# Side-chain swaps in a minibinder against an Rrf2 family regulator

## The starting interface

The starting design is a 71-residue minibinder that lays two helices against a mostly helical surface of an Rrf2 family transcriptional regulator from Eubacteriales. All structures and binding outcomes here are computed, and none comes from an assay.

Target sequence: MKISLKAQYAIEVMVYLAHLSNGNPIQSKVIASKIGTTENYLEQIFFKLRKADLITSVRGTKGGYLIKQPLEEITVREILMGVDEKMALVPCVGEGSTCNCKLGDICTTKKLWQKMNQSVTRHTQQVTVSQLRDAYLKMLQERYGEVEYYL

Starting binder sequence: MSAEEKIEEKLEKFIKEMDELFEELKSALNNGDDDDDYSGNKYFRILGILFALLDLADEFFKLIEEMMKEN

Co-folded model of the target and the binder:
Amino acid sequence: MKISLKAQYAIEVMVYLAHLSNGNPIQSKVIASKIGTTENYLEQIFFKLRKADLITSVRGTKGGYLIKQPLEEITVREILMGVDEKMALVPCVGEGSTCNCKLGDICTTKKLWQKMNQSVTRHTQQVTVSQLRDAYLKMLQERYGEVEYYL
Amino acid sequence: MSAEEKIEEKLEKFIKEMDELFEELKSALNNGDDDDDYSGNKYFRILGILFALLDLADEFFKLIEEMMKEN
Repeated sequence: MKISLKAQYAIEVMVYLAHLSNGNPIQSKVIASKIGTTENYLEQIFFKLRKADLITSVRGTKGGYLIKQPLEEITVREILMGVDEKMALVPCVGEGSTCNCKLGDICTTKKLWQKMNQSVTRHTQQVTVSQLRDAYLKMLQERYGEVEYYL
Repeated sequence: MSAEEKIEEKLEKFIKEMDELFEELKSALNNGDDDDDYSGNKYFRILGILFALLDLADEFFKLIEEMMKEN
């Protein structure tokens, strides 16, 4: 799977959970239907998000998933890290640059890699699930007004 | 110098495009409440920009990985 596709689904999962939950667990089949993918694929993402302490699971017939932290405290950066997005893909160009790799002879390319990684990190830290959920809610209100948001 | 220099120019272009997309994203988050497309399109605009950023970053990192394999 491409890094960006897994990250995209993880972001959408968090937005839908934030919108639909209203304090109640949401089943994976509901989220899979909204996104248009399989439950099996989403279970891989749910597992990673749970290990990252961003969501929790509730067992039973009324079970499902809930967001564990305040929405304004969950950034896109944290979601990306939770699903193993490669924010420091080569050890020698990672945060704190602790090793020499084959890229050591390409100093300019290493600096550009670090610059890109830092840019992605900095800017994804500025976007929260709360902002995304609020934008989603506004879209639904303008499209449907007072109607149900289950679509 | 030609092949490596062309790759470095492409990487610098990716970084510049990334920064431009982030400025657009910031604008959509802060000022998009009143833009011409109305807030009804705001969510999809924000997601579209965000997903474009992730795709661009993925292509940038793939280019670097290909460089490492050839060397």

The binder's first helix runs along the target from Thr108 to Gln131. The connecting loop and the start of the second helix meet target Ala135 through Glu142. The second helix then passes the target's N-terminal region and brings binder Phe60 and Phe61 against target Trp113 and Met116. Below, residues belong to the binder unless marked as the target's.

## Both helices and the connecting loop

In trial 1, with p.Leu29Ile in the first helix, predicted binding stays about where it is. Isoleucine rests against target Val127 and Gln131 just as leucine does, so the two isomers appear interchangeable here. The swap is not kept.

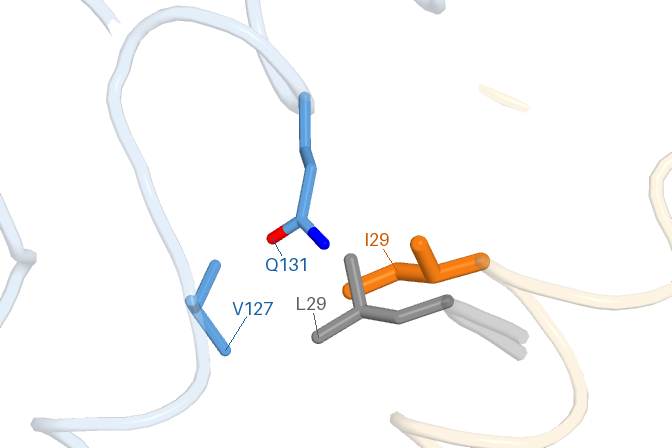
The p.Leu29Ile swap beside target Val127 and Gln131, with the old side chain gray, the new one orange and target residues blue. Only one of the repeated predictions is pictured each time, with dashes for its possible hydrogen bonds; the description keeps to bonds found in a majority of the models.

Trial 2 assesses p.Leu25Ile, p.Phe60Arg and p.Met68Leu, and predicted binding is weaker than that of the starting design. Originally, Leu25 touches target Val127, Phe60 lies on target Trp113 and Met116, and Met68 meets target Val90 and Leu103. The variant cannot be placed reliably. A charged arginine on a hydrophobic patch is a plausible cause, although it is not tested alone.

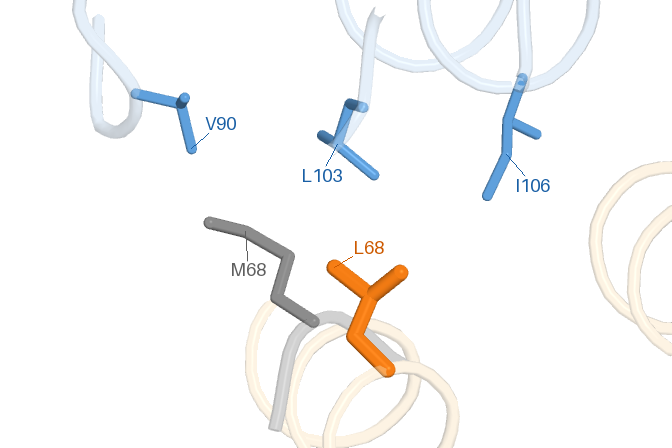
The p.Met68Leu swap, laid onto the earlier design's pose, with target Val90, Leu103 and Ile106.

In trial 3, p.Asp58Pro, p.Phe61His and p.Asn71His together weaken predicted binding. Asp58 only grazes the target's N-terminus and Asn71 has no stable partner, but Phe61 presses against target Trp113 and Met116. The new arrangement is uncertain. Proline may distort the second helix, and the more polar histidine may replace phenylalanine poorly.

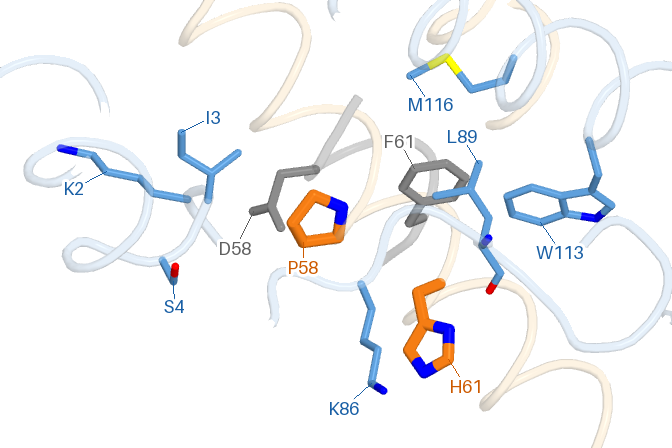
The p.Phe61His and p.Asp58Pro swaps, with target residues including Lys2, Ile3, Trp113 and Met116.

Trial 4 turns to p.Gly40Met in the loop, which makes no clear difference to predicted binding. The backbone hydrogen bond from Gly40 to target Glu142 disappears, and methionine merely brushes target Met139, Glu142 and Arg143. Elsewhere, Ile64 gains contact with target Thr109. The hydrogen bond seems dispensable, and the starting design is retained.

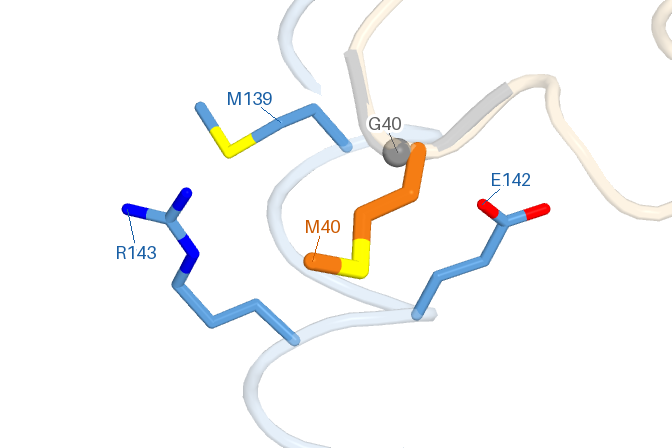
The p.Gly40Met swap with target Met139, Glu142 and Arg143.

When trial 5 makes p.Asp19Glu, p.Asp33Glu and p.Leu50Arg, predicted binding goes down. Beforehand, Asp19 hydrogen-bonds to target Ser119, Asp33 forms a salt bridge with target Lys138, and Leu50 nestles against target Ile11 and Val76. No dependable binding geometry emerges afterward. Both glutamates preserve the original charge, so arginine among nonpolar neighbors is the likelier problem.

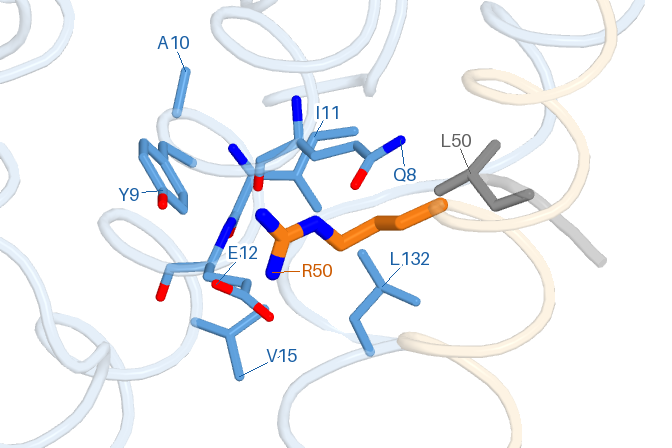
The p.Leu50Arg swap, laid onto the earlier design's pose, with target residues including Ile11, Glu12, Val15 and Leu132.

Trial 6 examines p.Leu11Lys with p.Phe44Asn, and modelled binding is weaker than that of the best design so far. Leu11 originally covers target Leu112, and Phe44 covers target Met139. Both swaps put polar groups where hydrophobic packing occurs, which may explain the loss, but the variant's placement is too uncertain to show new contacts.

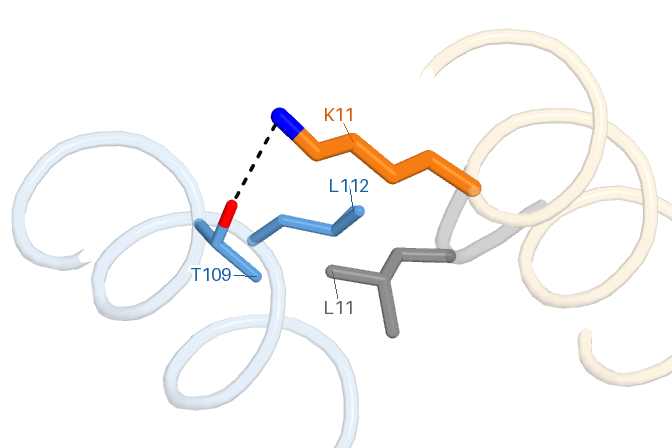
The p.Leu11Lys swap with target Thr109 and Leu112.

In trial 7, p.Tyr43Phe, p.Ala57Gly and p.Phe60Leu lower predicted binding. Tyr43 sits among target Val15, Ala135, Tyr136 and Met139, Ala57 lightly touches target Val120, and Phe60 lies on target Trp113 and Met116. The variant has no trustworthy bound structure. The missing hydroxyl, a helix-loosening glycine and the lost aromatic ring could each contribute.

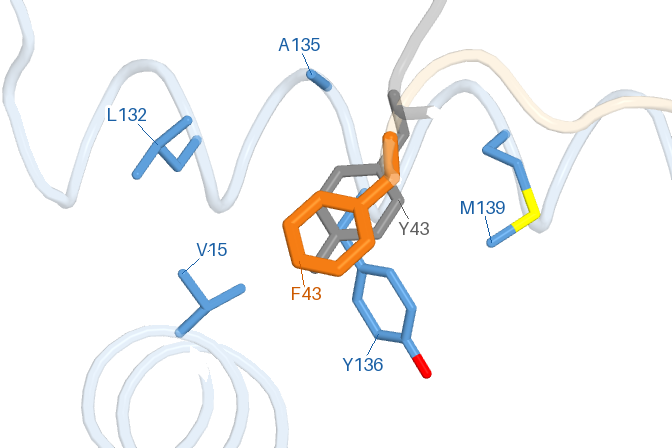
The p.Tyr43Phe swap with target Val15, Leu132, Ala135, Tyr136 and Met139.

## The target's N-terminus and the helix around its Trp113

Trial 8 concerns p.Asp58Ser, which helps predicted binding. This second-helix position has only glancing contacts, with target Lys2, Ile3 and Ser4 before and target Met1, Lys2 and Met87 after. Nearby, Leu54 gains contact with target Ile3 and Asp55 with target Lys2, while Phe22 reaches target Gln126. Lys42 no longer sits close to the like-charged target Lys138, though Leu25 and Phe51 lose their packing on target Val127 and Glu12, respectively. A smaller, neutral residue may let the target's N-terminus settle against the helix. This variant becomes the best design so far.

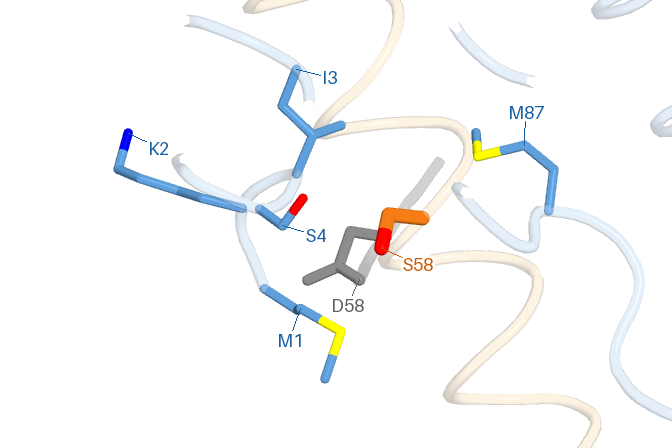
The p.Asp58Ser swap with target Met1, Lys2, Ile3, Ser4 and Met87.

With p.Glu12Met, p.Phe14Gly and p.Leu25Gln in trial 9, predicted binding drops sharply. In the best design so far, Glu12 forms a salt bridge with target Lys115, while Phe14 and Leu25 only skim target Met116 and Val127. The new contacts cannot be read with confidence. Methionine cannot keep the charge pair, and the other swaps may destabilize the first helix or its packing within the binder.

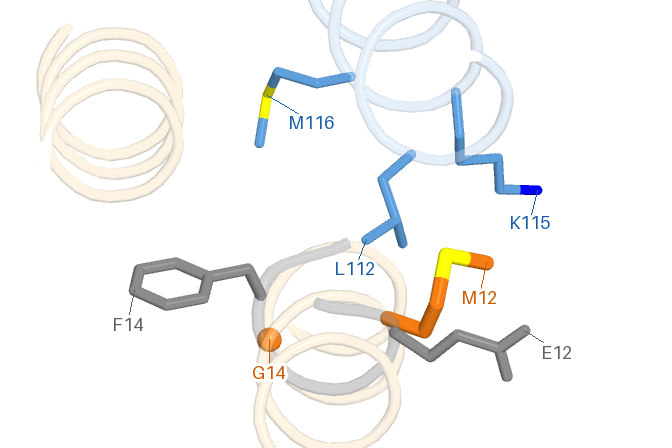
The p.Glu12Met and p.Phe14Gly swaps with target Leu112, Lys115 and Met116.

Trial 10 assesses p.Asp55Ile alone, and predicted binding is far weaker than that of the best design so far. Asp55 lies against target Lys2 and hydrogen-bonds to the backbone of target Ile3, whereas the variant finds no well-defined position. An isoleucine side chain cannot form that bond, which suggests that this site needs a polar anchor.

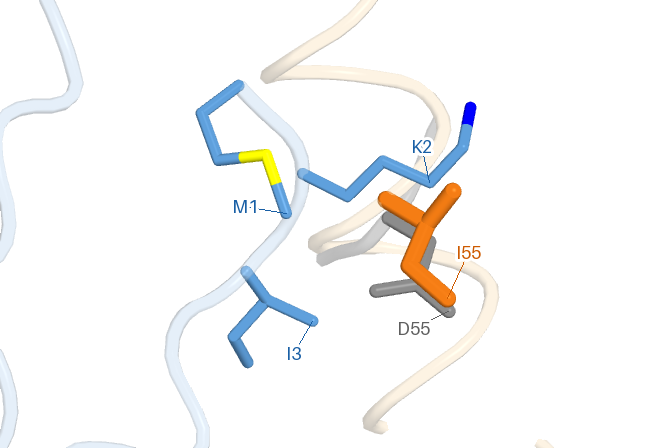
The p.Asp55Ile swap with target Met1, Lys2 and Ile3.

In trial 11, p.Ile64Leu leaves predicted binding essentially unchanged. Either side chain rests on target Trp113. Asp33 gains a salt bridge with target Lys138 and Leu54 reaches target Met87, but Glu59 loses its hydrogen bond to the backbone of target Met1. These shifts may offset one another, and the swap is not carried forward.

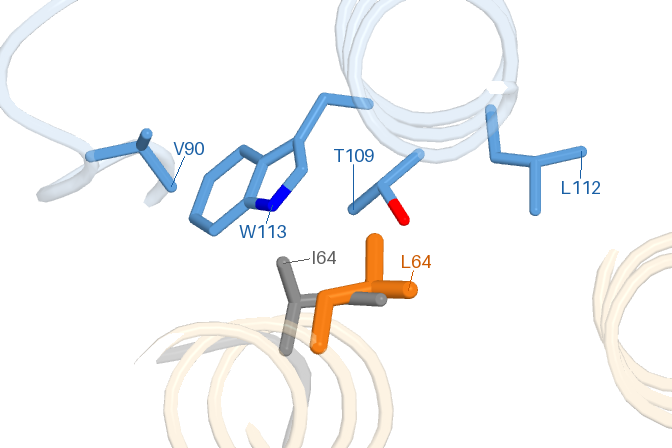
The p.Ile64Leu swap with target Val90, Thr109, Leu112 and Trp113.

## The target surface from Lys115 to Arg143

Trial 12 takes up p.Met18Ala, p.Asp19Gln and p.Asn41Asp, which hurt predicted binding. Ala18 keeps contact with target Met116 but no longer reaches target Val120. Gln19 loses aspartate's salt bridge to target Arg122 and hydrogen bond to target His123, and Glu12 stops pairing with target Lys115. These losses apparently outweigh the gains, which include a salt bridge from Asp41 to target Arg143 in place of a hydrogen bond.

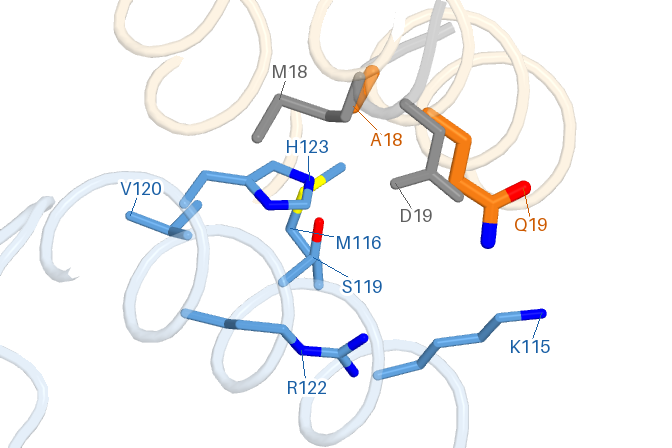
The p.Met18Ala and p.Asp19Gln swaps, with target residues including Met116, Val120, Arg122 and His123.

When trial 13 makes p.Leu29Phe and p.Ile64Val, predicted binding goes up. The larger Phe29 keeps target Val127 and Gln131 and also reaches target Leu132. Val64 touches target Leu112 as well as Trp113. Leu53 gains target His123 and Met68 gains target Trp113, although contacts from Glu12, Met18 and Glu59 are lost. Broader hydrophobic packing is a reasonable explanation, but neither swap can be credited alone. Both are carried forward.

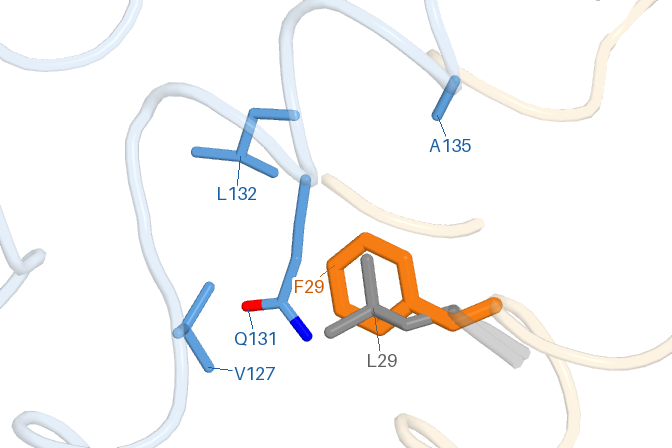
The p.Leu29Phe swap with target Val127, Gln131, Leu132 and Ala135.

Trial 14 examines p.Ile15Leu, p.Ser27Ala and p.Phe44Glu, and computed binding is stronger than that of the best design so far. Position 44 trades packing on target Met139 for a salt bridge with target Arg143. Position 15 still only grazes target Lys115 and Ser119, position 27 has no lasting target contact in either form, and Met18 loses contact with target His123. The new charge pair is the most visible explanation, though leucine and alanine may also favor the helix. All three swaps are kept.

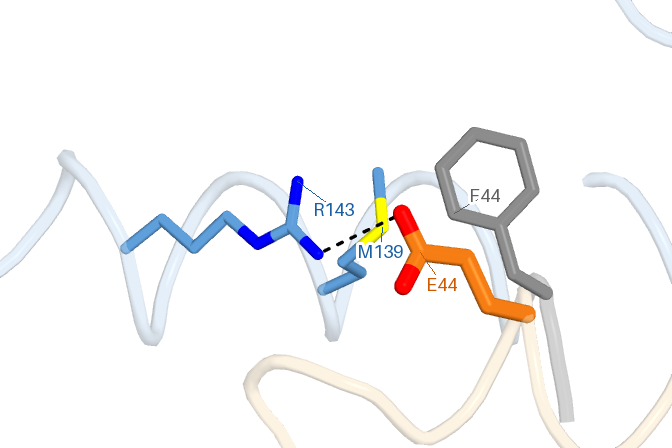
The p.Phe44Glu swap with target Met139 and Arg143.

## The first helix and the polar contacts of the loop and second helix

In trial 15, p.Met18Leu, p.Asn41Ser and p.Asp55Asn weaken predicted binding. Leu18 keeps target Val120 and adds target His123. Ser41 touches target Met139 but lacks the hydrogen bond to target Arg143. Asn55 retains the packing on target Lys2 and the bond to the backbone of target Ile3, yet cannot form aspartate's salt bridge with that lysine. The lost polar interactions probably matter more than the added packing.

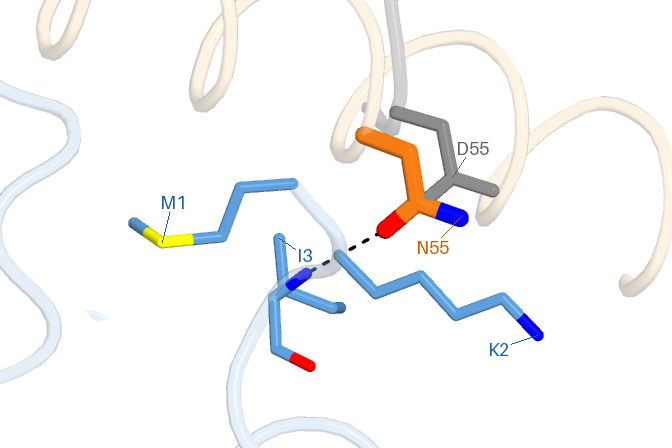
The p.Asp55Asn swap with target Met1, Lys2 and Ile3.

Trial 16 concerns p.Ile7Val, p.Phe29Ile and p.Glu59Ile, which greatly reduce predicted binding. The shorter Val7 loses target Leu112, and Ile29 keeps target Val127 and Gln131 but loses Leu132. Ile59 scarcely meets target Met1, where Glu59 provides both packing and a backbone-to-backbone hydrogen bond. Loosening these separate sites at once may account for the size of the drop.

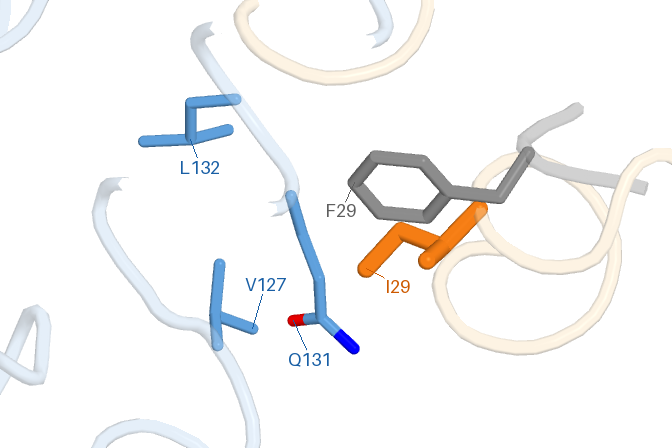
The p.Phe29Ile swap with target Val127, Gln131 and Leu132.

With p.Leu11Met, p.Phe29Met and p.Glu59Gln in trial 17, predicted binding falls. Met11 preserves leucine's contacts with target Leu112 and Lys115. Met29 falls short of target Leu132, and Gln59 still lies against target Met1 but without the backbone hydrogen bond. These losses echo trial 16 and suggest that the ring at 29, the glutamate at 59 or both are useful.

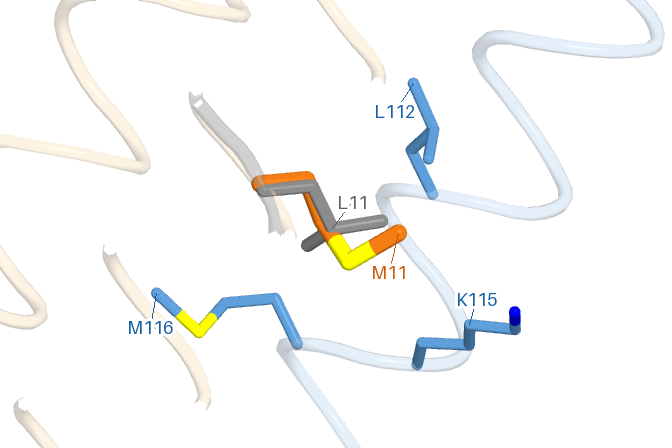
The p.Leu11Met swap with target Leu112, Lys115 and Met116.

Trial 18 assesses p.Glu8Asp, p.Leu11Ile and p.Asn41Gln, and predicted binding is weaker than that of the best design so far. Asp8 keeps the salt bridge to target Lys111, and Ile11 keeps target Leu112 and Lys115, so those contacts do not explain the result. The longer Gln41 loses the hydrogen bond to target Arg143, and Glu4 loses its bond to target Thr108. Either loss may contribute.

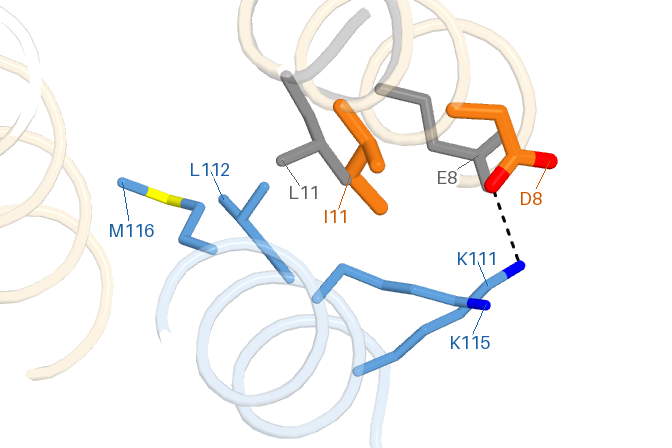
The p.Leu11Ile and p.Glu8Asp swaps with target Lys111, Leu112, Lys115 and Met116.

## The whole interface

The best design overall comes from trial 14 and carries p.Ile15Leu, p.Ser27Ala, p.Leu29Phe, p.Phe44Glu, p.Asp58Ser and p.Ile64Val. Its predicted binding is far better than that of the starting design, and its interface is modelled with confidence.

Final binder sequence: MSAEEKIEEKLEKFLKEMDELFEELKAAFNNGDDDDDYSGNKYERILGILFALLDLASEFFKLVEEMMKEN

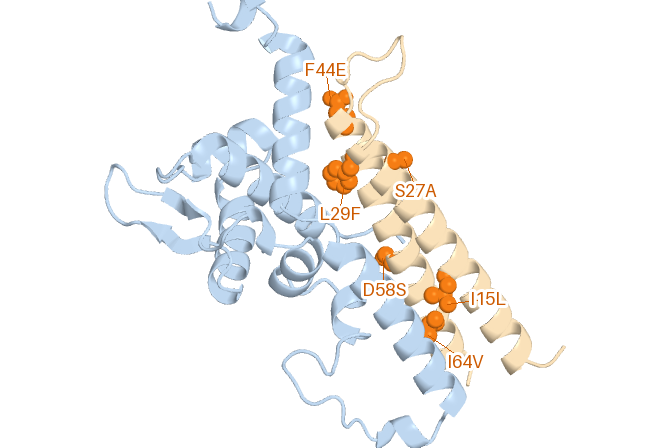
The final complex, with the target pale blue, the binder pale orange and side chains that differ from the start as orange spheres.

The predictions favor a broad hydrophobic face on the binder. Ile7, Leu11, Phe14, Phe60, Phe61 and Val64 cover the patch formed by target Leu112, Trp113 and Met116, with position 64 accepting several aliphatic side chains. Tyr43, Leu50 and an aromatic ring at 29 gather around target Leu132. Most of these preferences are inferred from contacts and combined swaps.

Around that face, the predictions favor closely matched polar residues. Single swaps give the clearest evidence at the target's N-terminus, supporting aspartate over isoleucine at binder position 55 and serine over aspartate at 58. Combined swaps also point to Glu59 beside target Met1, Asp19 beside target His123, and Asn41 and Glu44 beside target Arg143.

The predictions disfavor variants that put positive charge at hydrophobic positions 11, 50 or 60, place proline or glycine within the helices, or shorten side chains until they no longer reach their target partners.